Fitting a nanobody to a microcompartment protein

The surface this nanobody covers is a strand flanked by helices, mixing greasy and charged side chains, on a microcompartment protein from Aminomonas paucivorans.

The target sequence is: MDKALAVVELISVARGVAAADEMLKGGDVTLHVSCSVCPGKYLIVAGGQVGAVKSALKTGLAAGAEAVTDSLLLPNAHPDLFPALSGATDPGALASLGVVETMSGPAAVEGADAAAKAARVRLLEIRLGRGLGAKALFSFTGDVSEVRTAAKAAENLIAPKGLLVDLTVIPRPHKDLLPFVV

The starting nanobody is: QVQLVESGGGLVQAGGSLRLSCAVSGRTSNAANSGWFRQAPGKEREFVATINVFIDYTLYADSVKGRFTISRDTAKNMVFLQMNSLKIEDTALYYCAVGPTDRINFKNPEIEFDYWGQGTQVTVSS

Co-folded model of the target and the binder:
Amino acid sequence: MDKALAVVELISVARGVAAADEMLKGGDVTLHVSCSVCPGKYLIVAGGQVGAVKSALKTGLAAGAEAVTDSLLLPNAHPDLFPALSGATDPGALASLGVVETMSGPAAVEGADAAAKAARVRLLEIRLGRGLGAKALFSFTGDVSEVRTAAKAAENLIAPKGLLVDLTVIPRPHKDLLPFVV
Amino acid sequence: QVQLVESGGGLVQAGGSLRLSCAVSGRTSNAANSGWFRQAPGKEREFVATINVFIDYTLYADSVKGRFTISRDTAKNMVFLQMNSLKIEDTALYYCAVGPTDRINFKNPEIEFDYWGQGTQVTVSS
């Protein structure tokens, strides 16, 4: 079971493919995300045991060199991140809804981790790129007080760095909204 | 509380060398990112170098690559910048900074640093 995540964002697709290859060679890791995102960026998310992920990240950063724009290491990632990244979440009953939009993929992954750790919420999605250009988002649900606590934890981490685009909490989302936020 | 004190600045002739030091005190359990930044009069503060000892990674600004070397002595909680082949355009106030281990922002490294020193002046004369 993967415990750690590394996230690398690059401004070059060709360099990104090479960096992903070096990460796989540099540690016993699983790629969860390795894809181009508009405009011409590349995003890599790799998971595994912490030592393997550290080793993979080091080799990936070396291979990406000047093309790397952002990176993140989560040595103890919240378990909910993994289904949320793959789109394999069980939404359950939609209670209060939190949505956080960020300037980068690494910021969304870091924020989602902080949100899940700060309160009793369920992560619904971590969307990296798809329809967001270079931006990202993550969403979560739970009791309104838990969603507000989780949203605040993410905001405190992301906003001071200038990486928060927008944040919203919907205490009682309409029941027909669920298919469009999972 | 984290405190940073830079030293080692001064006046040096072009082509010469200086070694800057930064003493880091206080609780630094998450301060594996260390960096040097500089600000010339009338200009914005700019990135010089960063080192992350957690993943053993260094990054340099193009303008100093090959001439400057950043290092860290974690046992003594010190950060260093060895500056060789100094040019007049290297004249600036040099700041030491430290930040947490989890992030490296390569486009805007400054945003990952929480604690800053007051700076040490380097003046390069012709």

Every structure and outcome here comes from comparing computed predictions, not from measurement. Residues are numbered sequentially along each chain, not by an antibody scheme, and all substitutions are in the binder.

What do R103S and F106Y do to affinity? In the binder's CDR3 loop, R103 forms salt bridges with target D70 and E110, while F106 rests against target L61, V68, T69 and D70. Predicted affinity decreases. The mutant has no reliable placement, so lost charge pairing is only a possible cause.

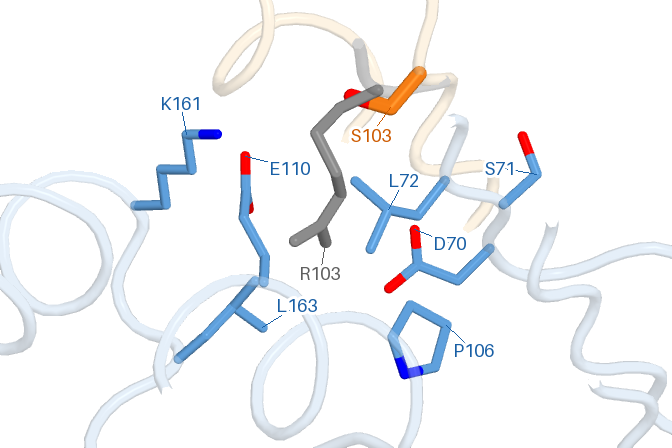
R103S overlaid on the earlier pose near target D70 and E110, with the old side chain gray, the new one orange and target residues blue. Dashes in these pictures mark polar contacts in a single prediction; the description keeps to bonds found in a majority of the models.

Does binding rise after N52M and R103Y? N52, in CDR2, has no steady contact, whereas R103 lies against target L72 besides making its salt bridges. No, predicted binding falls sharply. Without a trustworthy pose, the contacts cannot explain why.

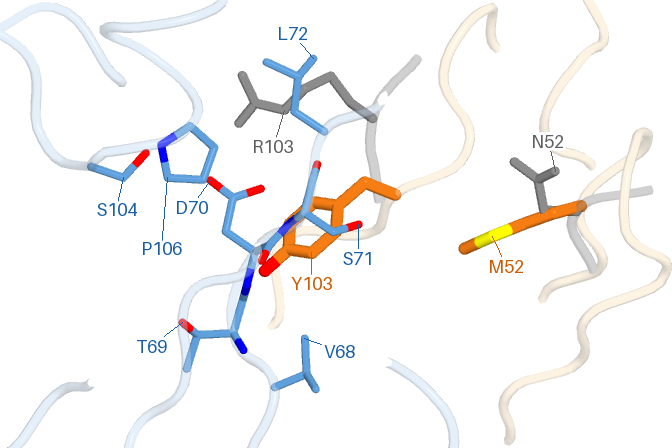
R103Y and N52M overlaid on the earlier pose, with target D70, S71 and L72.

How does binding fare when R103Y comes with F54A, which trims a CDR2 ring lying against target K54 and L73? Modelled binding is badly impaired, and the placement is uncertain. Altering contacts in both loops at once may be too costly.

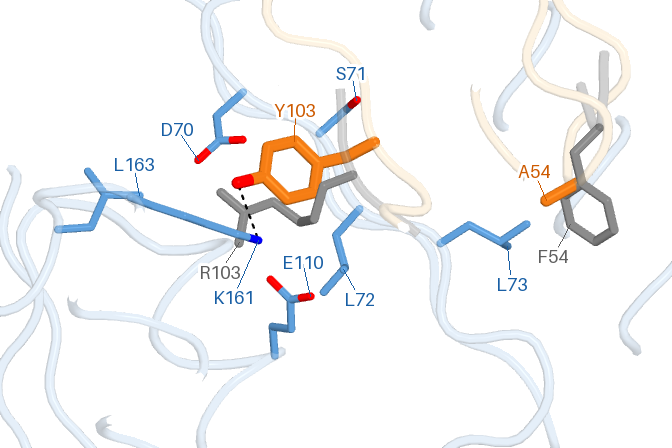
R103Y and F54A, with target D70, L73 and E110.

Could you tell whether R103Y with I104F improves affinity? Next to the salt bridges of R103, binder I104 pairs backbone to backbone with target S71. No, predicted affinity drops steeply. No dependable pose emerges to show which substitution matters.

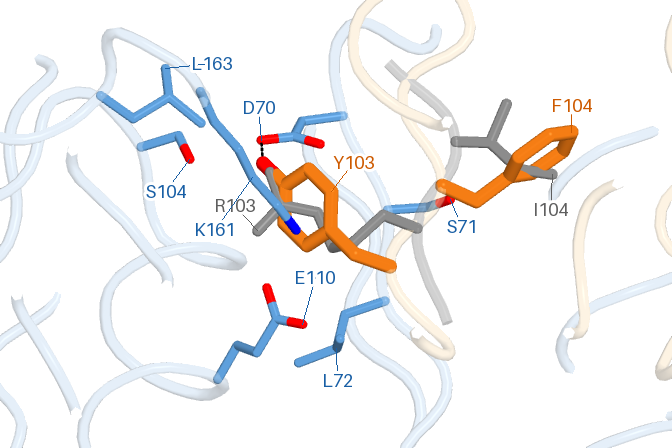
R103Y and I104F, with target D70, S71 and E110.

What is the effect of D56W and Y57H in CDR2? D56 makes a salt bridge with target K58, and Y57 leans on target L61. Computed affinity decreases greatly, with no convincing pose. Removing a charge partner and putting a more polar ring beside leucine may both suit this helix poorly.

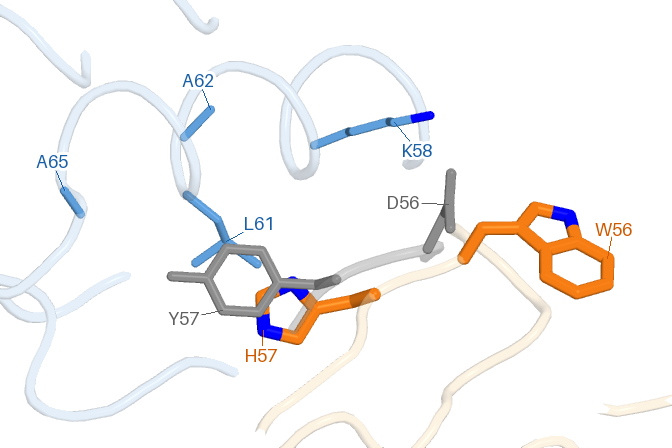
D56W and Y57H, with target K58 and L61.

Does binding rise with D56S, Y57V, D102E and K107Y? Beyond those same helix contacts, this involves D102, backbone-bonded to target L73, and K107, which touches target T69. No, predicted binding falls. The pose is unresolved, though this mutant also removes the acid that pairs with target K58.

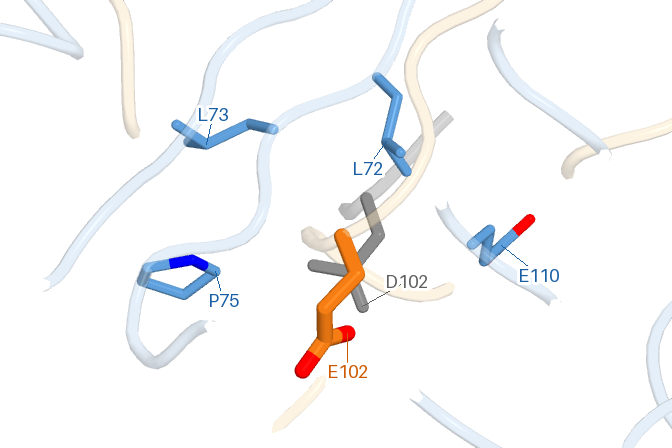
D102E, with target L73 and E110.

How would you characterise F54G with I55K? F54 contacts target K54 and L73, and I55 sits against target L57. Predicted binding is severely impaired, leaving the starting nanobody as the best design so far. No pose is reliable, but glycine may loosen the loop, and lysine may be unwelcome beside a helix bearing lysines of its own.

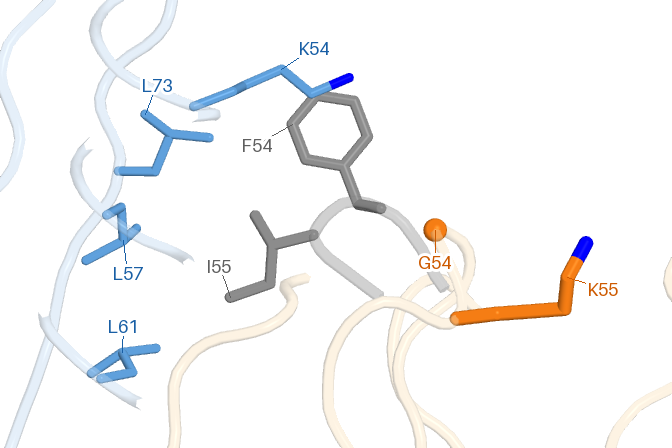
F54G and I55K overlaid on the earlier pose, with target K54, L57 and L73.

Would you say F54A with Y57F improves affinity? The old rings touch target K54 and L73, and target L61, respectively. Yes, predicted affinity improves, and both substitutions are kept. Binder A54 only grazes target K54, while F57 stays against target L61. The ring at 54 is evidently dispensable here, and phenylalanine may suit the leucine better, though neither substitution is tested alone.

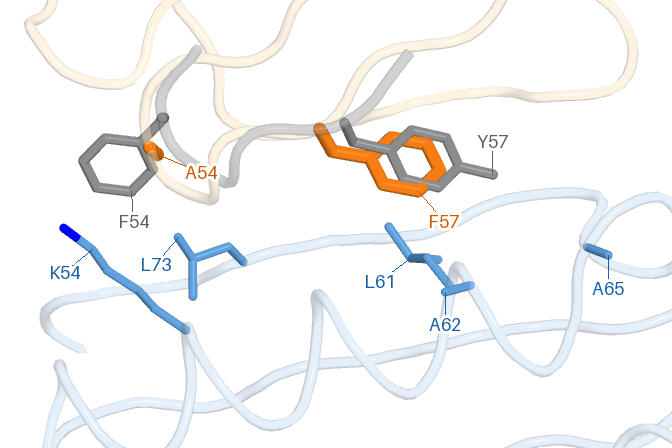
F54A and Y57F, with target K54, L61 and L73.

What do F106Y and E112D do to this new design? F106 nestles against target L61 and V68 and backbone-bonds to target T69, while E112 forms a salt bridge with target K161. Predicted affinity decreases. Y106 reaches target A65 but loses the backbone bond, and the shorter D112 has no steady partner. These losses probably outweigh new hydrogen bonds from binder D56 and N105.

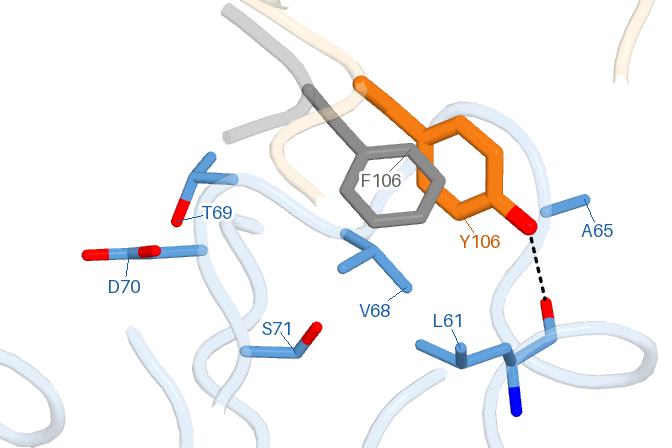
F106Y, with target L61, A65, V68 and T69.

Does binding rise after I55V and R103T? I55 now touches target K54 and L57, and R103 still bridges target D70 and E110. No, predicted binding stays about flat, and the mutant is set aside. The nanobody sits differently, with V55 against target P75 and T103 hydrogen-bonded to target E110. The new arrangement may compensate for the missing salt bridges.

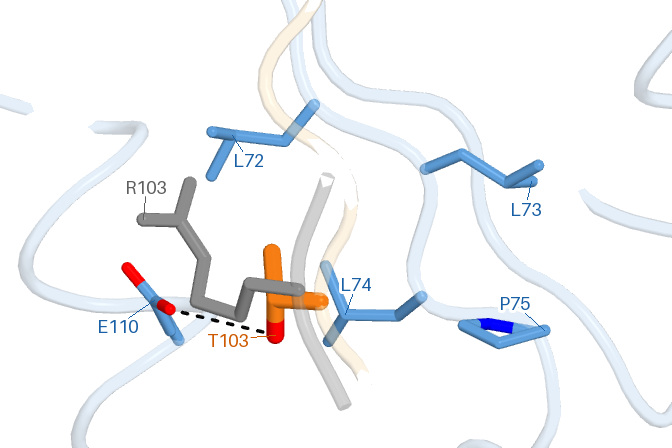
R103T with the old binder overlaid on the new pose, near target L72, P75 and E110.

How do R103Y and I104F fare now that the binder carries A54 and F57? The old residues still supply the salt bridges and the backbone pairing with target S71. Modelled binding is again badly impaired, with no credible pose, so the revised CDR2 does not rescue this pair.

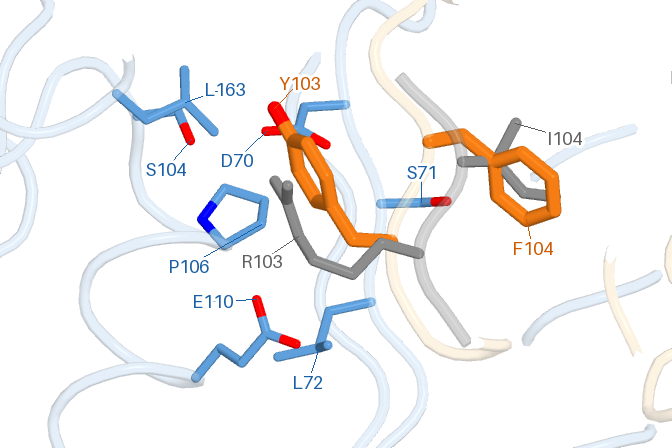
R103Y and I104F overlaid on the earlier pose, with target D70, S71 and E110.

Can you tell whether N30S and D102G improve affinity? N30, in CDR1, makes no steady contact, while D102 touches target L73 and bonds to its backbone. Yes, computed affinity improves, and both are carried forward. S30 has no steady partner either, G102 keeps the backbone bond, and R103 gains a hydrogen bond to the backbone of target S71. Glycine may help the loop settle along the strand while removing an acid from the vicinity of target E110, although S30 could contribute.

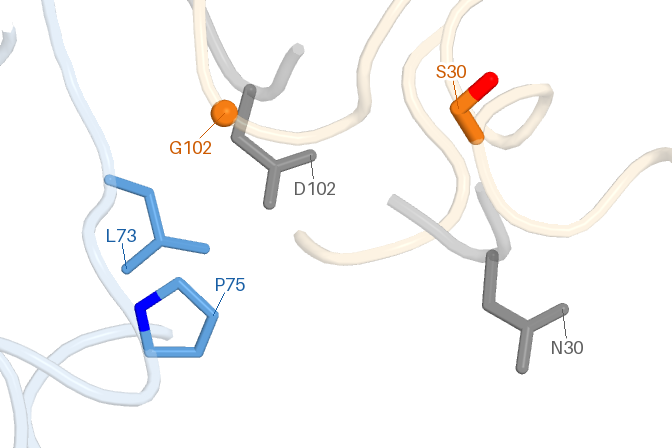
D102G and N30S, with target L73 and P75.

What is the effect of T101S, R103Y, N105S and K107R together in CDR3? T101 has no steady contact, R103 holds its salt bridges, N105 skims target T69, D70 and L163, and K107 touches target T69. Predicted affinity increases, making this the best design so far.

Y103 hydrogen-bonds to target D70 and S104 and lies against target P106, A107, K161 and L163. S105 hydrogen-bonds to target D70, R107 forms a salt bridge with it, and S101 brushes target E110. Tyrosine at 103 accompanies large losses in earlier mutants, so its value appears to depend on its neighbours, perhaps the flexible G102 or the new partners for target D70.

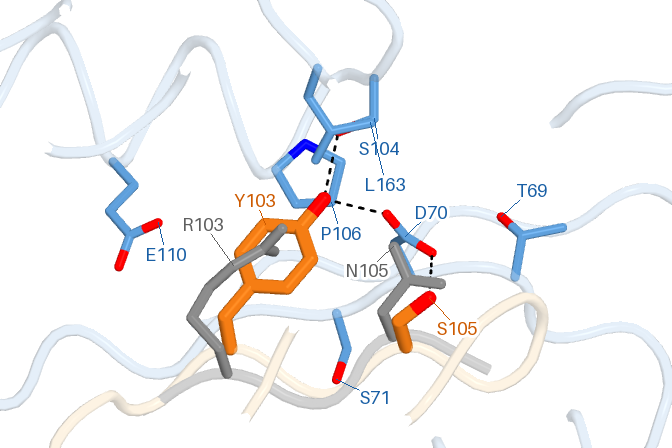
R103Y and N105S, with target D70, S104, P106 and L163.

Does binding rise after A54E and S105R? Binder A54 lightly touches target K54 and L73, and S105 hydrogen-bonds to target D70. No, predicted binding falls sharply. E54 presses against the same partners and R105 gains a salt bridge with target D70, but Y103 trades its bonds to target D70 and S104 for others to target A107 and E110. An attractive charge pair may thus disturb a well-seated neighbour, though E54 may share the blame.

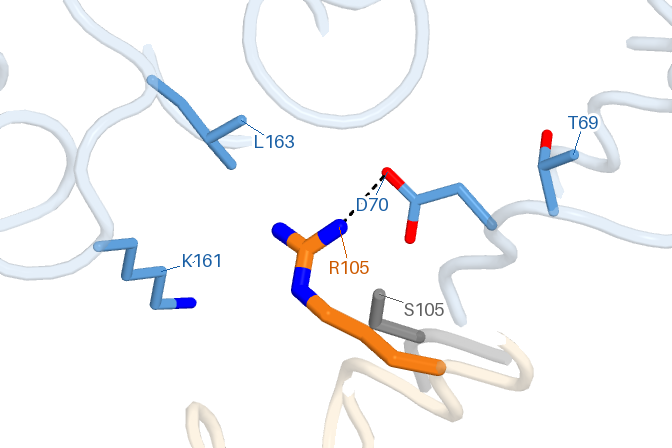
S105R, with target T69, D70 and K161.

What becomes of binding with N52M and I104F? N52 lacks a steady contact, and I104 pairs with the backbone of target S71. Predicted binding is improved, and both substitutions stay. M52 makes no steady contact, and F104 keeps the backbone pairing. Elsewhere, binder I55, F57 and F106 gain packing against target K58, A62 and D70 respectively, while S105 and R107 lose hydrogen bonds. The benefit may be indirect, since the substituted residues' own contacts do not explain it.

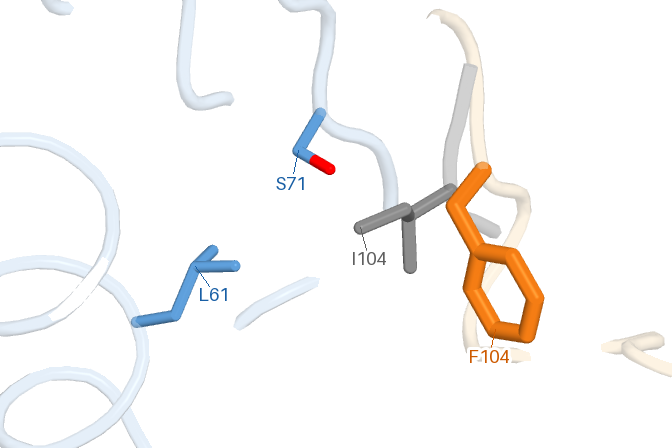
I104F, with target L61 and S71.

This last mutant is the best design overall, with a confidently modelled interface and far better predicted binding than the start. It carries N30S, N52M, F54A, Y57F, T101S, D102G, R103Y, I104F, N105S and K107R.

Its sequence is: QVQLVESGGGLVQAGGSLRLSCAVSGRTSSAANSGWFRQAPGKEREFVATIMVAIDFTLYADSVKGRFTISRDTAKNMVFLQMNSLKIEDTALYYCAVGPSGYFSFRNPEIEFDYWGQGTQVTVSS

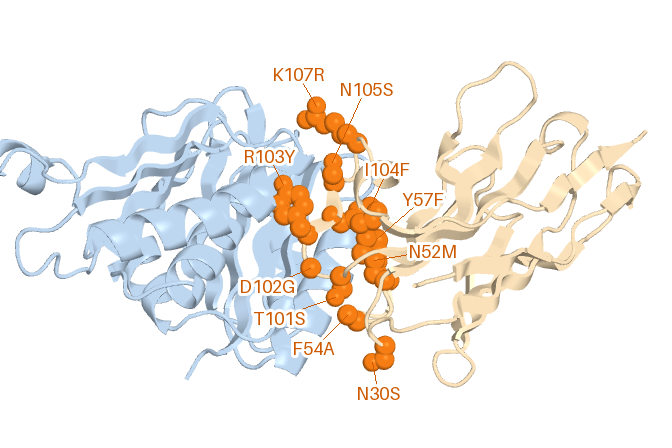
The whole final complex, with the target pale blue, the binder pale orange and side chains that differ from the start as orange spheres.

The predictions favor a binder whose CDR3 backbone, at 102, 104 and 106, pairs with the target strand at L73, S71 and T69. Glycine suits 102, and phenylalanine at 106 covers target L61 and V68. Tyrosine at 103 reaches target D70, S104 and nearby nonpolar residues, but is favored only in the remodelled loop with small neighbours and R107. Glutamate at 112 has the length to meet target K161. In CDR2, the predictions favor hydrophobic side chains at 55 and 57 against target L57 and L61, with an acid at 56 for target K58 and alanine sufficing at 54.

On the evidence of combined substitutions, they disfavor removing the acid at 56, pairing glycine at 54 with lysine at 55, pairing glutamate at 54 with arginine at 105, and adding a hydroxyl at 106 while shortening 112.